# Design review: a minibinder against a Spirochaetales DUF2442 protein

The target was a DUF2442 domain-containing protein from Spirochaetales, possibly represented here by a single domain. Its binding site was a set of strands mixing hydrophobic and acidic side chains, bordered by helical segments and a lysine-bearing loop near the N-terminus.

Target sequence: MNFSKENAKAKSVWFDDYNMWISLIDGRQLSVPKSYFPSFENASQSDLQNYELSGNGIGIHWDSLDEDLYVPNLLMQDTSVSDEKKRA

Starting binder, 73 residues: SIHLSFEFYQRLFKVSMKILETARREVGGRDPAAIQEATARFKRLMEAMYREDVRAIAETFKDFVRYVAEQLQ

In silico complex, binder last:
């Protein structure tokens, strides 16, 4: 059994001022800067929180923002900075 | 593990999701069972992508797209 890939599924998503945070089913948390997704920059907090997990968390879909994220990609490279690191 | 793999999976997921959403919008009201089947085929594609099984990806994607196309007429 490949536990690393088996666990590459989102359980929940939330946003702070700078980042999207993704909680995985295995308890890890990932951060992705919102600026990686232009569609998030002007979105309301309500729209950002209105997502659908698909494929048991393999994908995340924001229908109102026309945005999609394939979760395993975040685990192929620096999972906390998969969108080219943003530092304060 | 390479840049092409990243773009391939992200793009395939986005396209497949758009296809499923189109089916939900255009068919869902008149044929809920067809949407259940389309969703099942979409899930099989997602599982093939998760396994990175290139042959299964090609086959499940074709099965999914063909099925939805038949429902859209």
């Amino acid at each position: 059994m490949n536990f690393s890939k088996e666990n590459a599924k989102a359980k929940s998503v939330w946003f702070d001022d700078y980042n999207m945070w993704i909680s995985l089913i295995d308890g890890r948390q990932l951060s992705v800067p919102k600026s990686y997704f232009p569609s998030f920059e002007n979105a309301s907090q309500s729209d950002l929180q209105n997502y659908e997990l698909s494929g048991n968390g393999i994908g995340i879909h924001w229908d109102s923002l026309d945005e999609d994220l394939y979760v395993p990609n975040l685990l192929m490279q620096d999972t906390s900075v998969s969108d080219e690191k943003k530092r304060a | 593990s390479i840049h092409l793999s990243f773009e391939f999976y992200q793009r395939l997921f986005k396209v497949s999701m758009k296809i499923l959403e189109t089916a939900r919008r255009e068919v869902g009201g008149r044929d809920p069972a067809a949407i259940q089947e389309a969703t099942a085929r979409f899930k099989r594609l997602m599982e093939a992508m998760y396994r990175e099984d290139v042959r299964a990806i090609a086959e499940t994607f074709k099965d999914f797209v063909r099925y939805v196309a038949e429902q859209l007429q």

All structures were computed rather than measured, and each outcome reflects how a prediction model rated the interface. Each round was built on and compared with the baseline, the best design up to that point.

## Round 1: R24K + E52F

Binder Arg24, in the first helix, formed a salt bridge with target Glu52, while the binder's own Glu52, in a loop, paired with target Lys5. Per the model, R24K + E52F probably impaired recognition of the target, and the pair was dropped. The variant could not be placed reliably, and neither substitution could be blamed alone.

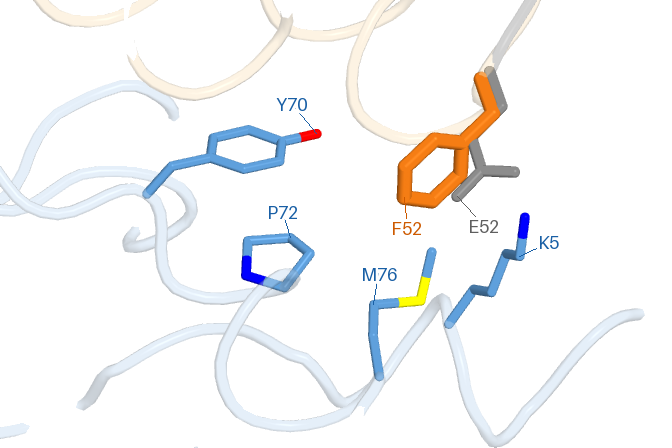
E52F laid onto the earlier pose, with the old side chain gray, the new one orange, and target Lys5, Tyr70, Pro72 and Met76 blue. Here and below, any dashes link polar atoms that lie close in one sampled model; the text goes by what most predictions agree on, which may be fewer bonds.

## Round 2: E52S

Binder Glu52, the partner of target Lys5, next became serine. Predicted binding came out weaker than for the baseline, so glutamate stayed. No dependable pose emerged, but serine cannot form a salt bridge, which suggested that the negative charge mattered.

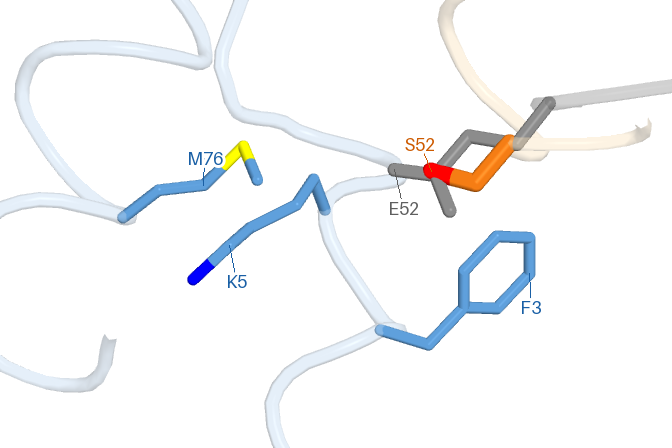
E52S with target Phe3, Lys5 and Met76.

## Round 3: M49G

Binder Met49, in the second helix, lay against target Tyr70 and hydrogen-bonded to it through the backbone. M49G amounted to a predicted downgrade to binding and was set aside. The binder's placement became uncertain. Glycine probably removed the cover over the aromatic ring, and its flexibility may also have destabilized the helix.

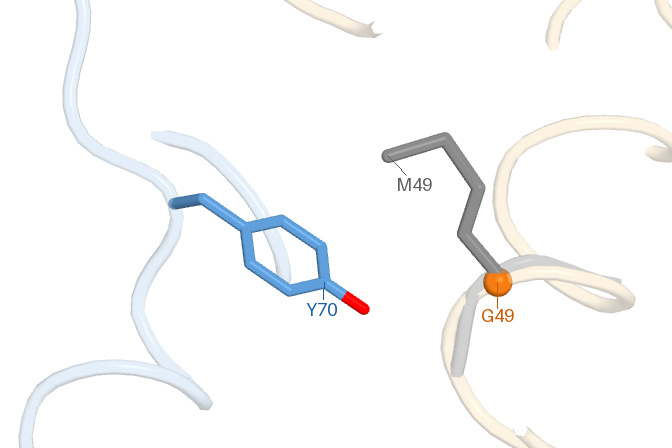
M49G laid onto the earlier pose beside target Tyr70.

## Round 4: Y50F

Binder Tyr50, in the second helix, hydrogen-bonded to the target backbone from Lys5 to Ala8 and nestled between that loop, Ile58 and Pro72. With Y50F in place, the binder was predicted to bind much as before, and the baseline stood.

Phe50 lost the hydrogen bonds but still touched target Glu6, Lys9, Ile58 and Pro72, while binder Glu52 gained packing against target Lys5. The ring apparently sufficed without its hydroxyl.

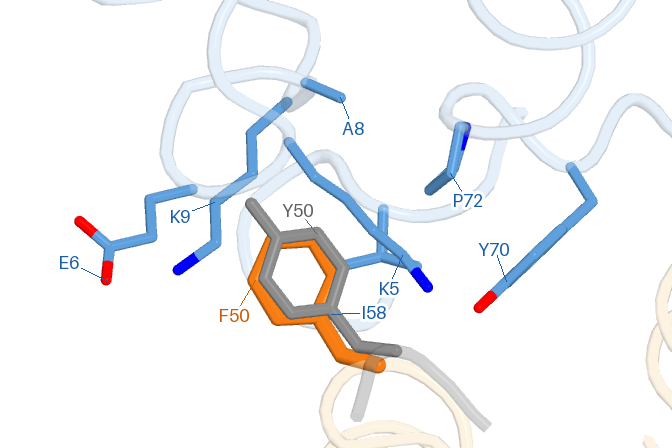
Y50F among target Lys5, Glu6, Ala8, Lys9, Ile58, Tyr70 and Pro72.

## Round 5: F6P

Binder Phe6, early in the first helix, rested on target Asn73 and made a backbone hydrogen bond to it. The modelled grip of the F6P variant tightened greatly, and it became the baseline.

Pro6 kept the hydrogen bond and leaned on target Met76 instead. Binder Phe42 also reached target Ser54, while binder Tyr50 lost its packing against target Glu6. Proline often suits the beginning of a helix, and its compact, rigid ring may have helped the binder settle.

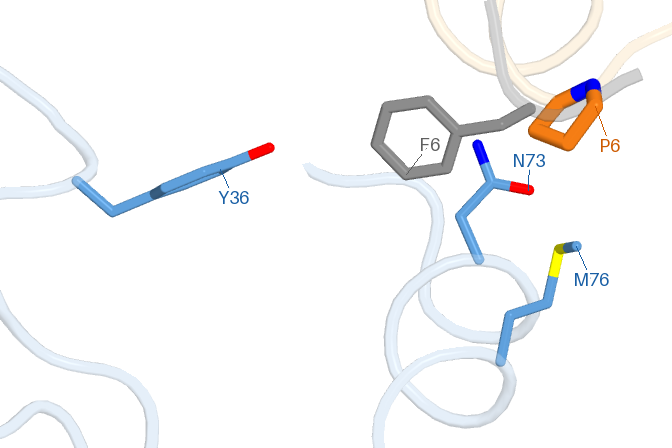
F6P with target Tyr36, Asn73 and Met76.

## Round 6: Y9L

Binder Tyr9, in the first helix, sat against target Tyr70. Per the model, Y9L probably left recognition intact, and it was not carried forward. Leu9 touched the same ring, suggesting that an aliphatic side chain could supply this contact.

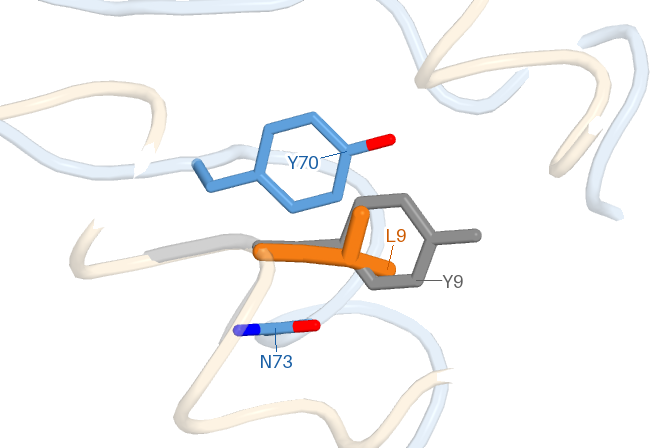
Y9L with target Tyr70 and Asn73.

## Round 7: F13L + M46Y

Binder Phe13 reached from the first helix across target Ser54, Gly59, Ile60, Asp68, Leu69 and Tyr70. Binder Met46, in the second helix, met target Ile58 and Tyr70. With F13L + M46Y, computed binding came out far weaker than for the baseline, which was retained.

The model found no convincing pose. Leucine may have covered the strands poorly, or tyrosine may have crowded them, but the two effects were not separated.

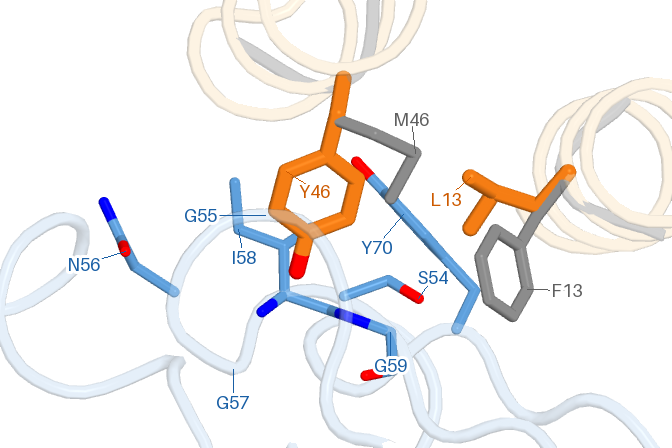
F13L + M46Y laid onto the earlier pose, with target Ser54 through Gly59 and Tyr70.

## Round 8: P6M

Binder Pro6 touched target Met76 and made a backbone hydrogen bond to Asn73. Once P6M was introduced, the binder was expected to bind more loosely, so proline stayed.

Met6 kept the bond and contacted target Asn73, Met76 and Gln77, and binder Tyr50 gained a backbone hydrogen bond to target Lys5. These added contacts did not explain the decline, which was consistent with a preference for proline's shape or rigidity.

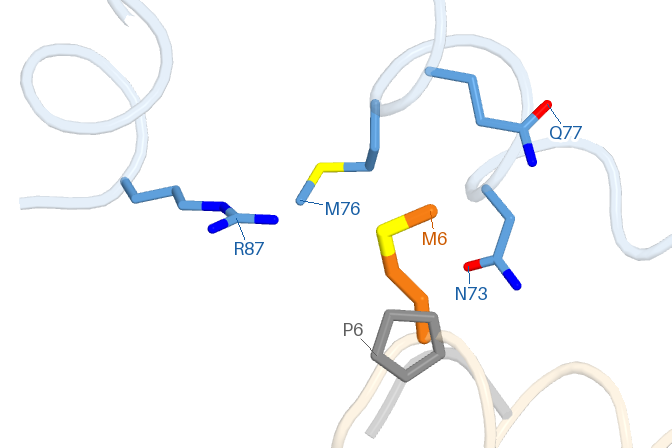
P6M with target Asn73, Met76, Gln77 and Arg87.

## Round 9: Q10S + F13M

Binder Gln10 hydrogen-bonded to the backbone of target Asp68 and Tyr70, a helical turn from where binder Phe13 covered the strands. The predicted grip of the Q10S + F13M variant loosened sharply, and it was discarded.

The binder shifted, with Ser10 only grazing target Asp68 and Asn73, and Met13 resting on just target Asp68 and Tyr70. Binder Glu21 no longer sat near target Glu52, but the lost hydrogen bonds and packing together probably outweighed any relief from repulsion.

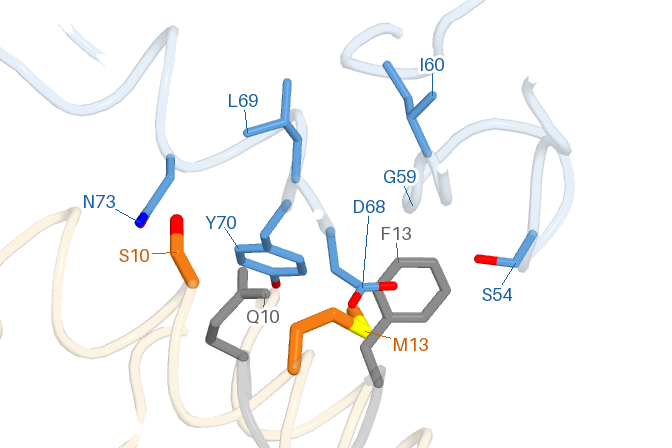
Q10S + F13M with target Ser54, Gly59, Ile60, Asp68, Leu69, Tyr70 and Asn73.

## Round 10: F13R + E21F

Binder Phe13 lay across the strands, while Glu21, farther along its helix, touched target His61 near the target's acidic Glu52 and Asp63. Per the model, F13R + E21F probably impaired recognition severely, and neither substitution was kept.

No trustworthy pose was obtained. Burying arginine's charge on a largely nonpolar patch was a plausible cause, though Phe21 could have contributed.

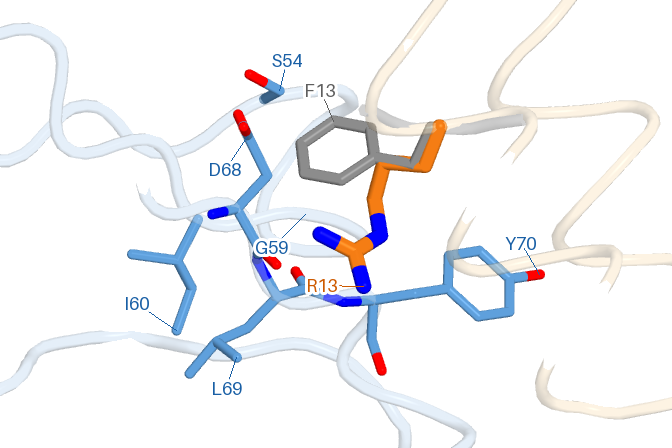
F13R laid onto the earlier pose, with target Ser54, Gly59, Ile60, Asp68, Leu69 and Tyr70.

## Round 11: M46L

Binder Met46 contacted target Ile58 and Tyr70. With M46L, predicted binding came out stronger, and this variant replaced the baseline.

Leu46 settled against target Ser54 and Ile58, while binder Phe13 gave up its contact with Ser54. The branched, less flexible leucine may have fitted this surface with less loss of freedom than methionine.

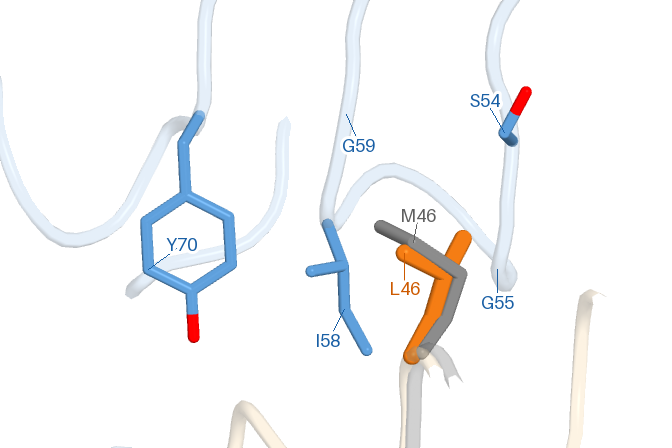
M46L with target Ser54, Gly55, Ile58, Gly59 and Tyr70.

## Round 12: K18E

Binder Lys18, in the first helix, formed a salt bridge with target Asp66. K18E registered as neutral for predicted binding, and lysine was retained. Glu18 brought like charges together, so the contacts did not explain the tolerance, although water may have screened the pair.

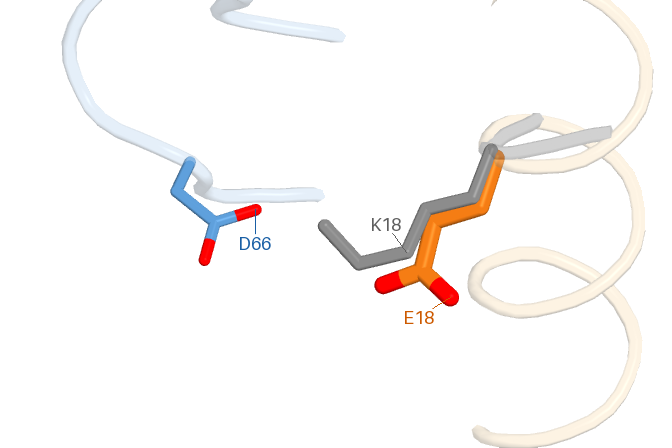
K18E beside target Asp66.

## Round 13: F13M + Y50Q

Binder Phe13 covered target Gly59, Ile60 and Asp68 through Tyr70, while binder Tyr50 engaged the target's N-terminal loop, Ile58 and Pro72. With F13M + Y50Q in place, the binder was predicted to bind more loosely, and the baseline held.

Met13 missed target Ile60 and Leu69, although binder Met17 gained contact with target Asp68. Gln50 hydrogen-bonded to the backbone of target Lys5 and Ala8 and kept much of the packing. Losing either aromatic ring, or both, could have accounted for the decline.

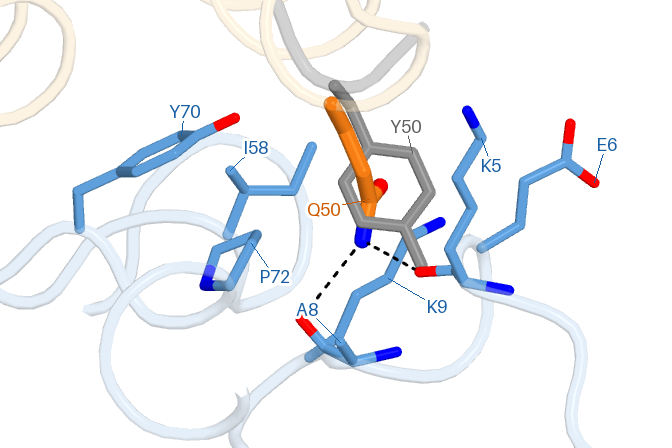
Y50Q with target Lys5, Glu6, Ala8, Lys9, Ile58, Tyr70 and Pro72.

## Round 14: K14R + E21M

Binder Lys14, in the first helix, formed salt bridges with target Asp66 and Asp68 and hydrogen-bonded to the Asp66 backbone. Binder Glu21 touched target His61, close to target Glu52 and Asp63. The modelled grip of the K14R + E21M variant tightened, and both substitutions entered the baseline.

Arg14 reproduced lysine's contacts, and Met21 lay against target His61 and Asp63. Binder Tyr50 lost its hydrogen bond to target Glu6. Reduced charge repulsion was a plausible explanation, but arginine may also have helped, and neither was tested alone.

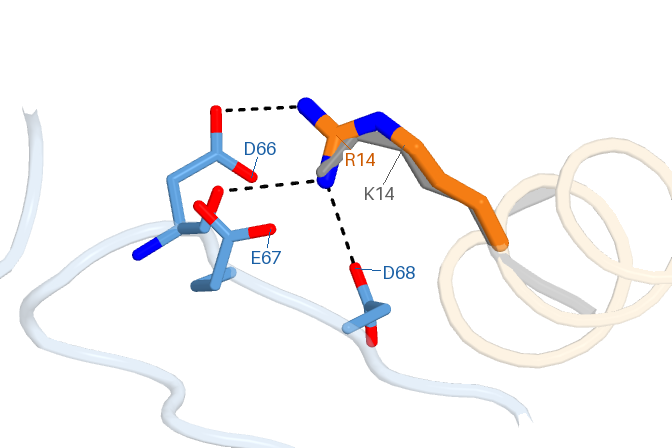
K14R with target Asp66, Glu67 and Asp68.

## Round 15: Y9F

Binder Tyr9 still rested on target Tyr70. Per the model, Y9F probably left recognition unchanged, and tyrosine stayed. Phe9 kept the contact, and binder Tyr50 regained its hydrogen bond to target Glu6. As with leucine, nonpolar packing seemed sufficient at position 9.

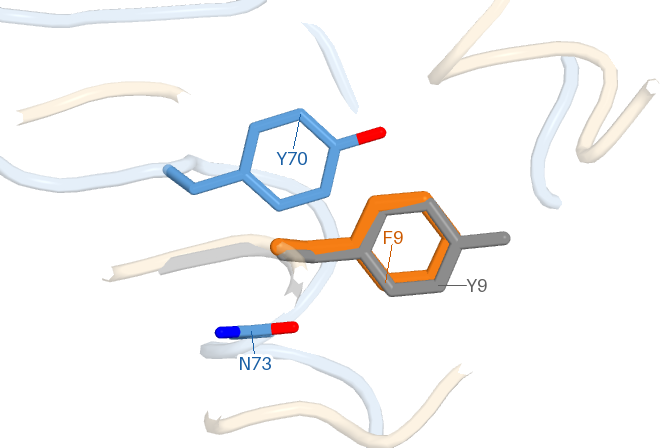
Y9F with target Tyr70 and Asn73.

## Round 16: Q10L

Binder Gln10 hydrogen-bonded to the backbone of target Asp68 and Tyr70. Q10L amounted to a neutral substitution for computed binding and was not adopted.

Leu10 lay against target Leu69, perhaps offsetting the lost hydrogen bonds. Binder Phe13 traded target Tyr70 for Ser54, while binder Met21 and Leu46 lost contact with target His61 and Ile58, respectively.

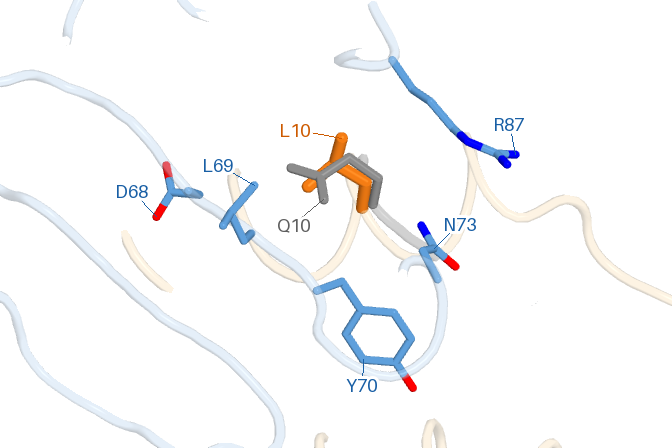
Q10L with target Asp68, Leu69, Tyr70, Asn73 and Arg87.

## F6P + K14R + E21M + M46L

The best design carried these four substitutions. It was predicted to bind far better than the start, with a confidently modelled interface.

Final sequence: SIHLSPEFYQRLFRVSMKILMTARREVGGRDPAAIQEATARFKRLLEAMYREDVRAIAETFKDFVRYVAEQLQ

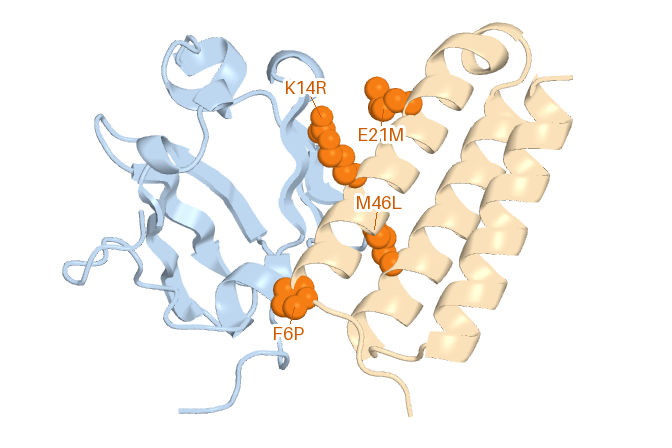
The whole final complex, with the target pale blue, the binder pale orange and the side chains changed from the start as orange spheres.

## What the target wants from a binder

The predictions favored nonpolar cover over the target's strands, from binder Phe13, Leu46 and Met49. Every variant lacking Phe13 fared worse, although each also carried another substitution. The clearest single gain came from proline at binder position 6, which outperformed phenylalanine and methionine. Position 50 accepted either tyrosine or phenylalanine against the target's N-terminal loop.

Around this core, the model favored binder Arg14 together with uncharged Met21 facing the target's acidic residues, and binder Glu52 opposite target Lys5. Binder position 9 tolerated leucine or phenylalanine, position 10 leucine, and position 18 glutamate. The predictions argued against glycine at binder position 49, removing the charge at 52, larger side chains at 6, and combinations that gave up the ring at 13.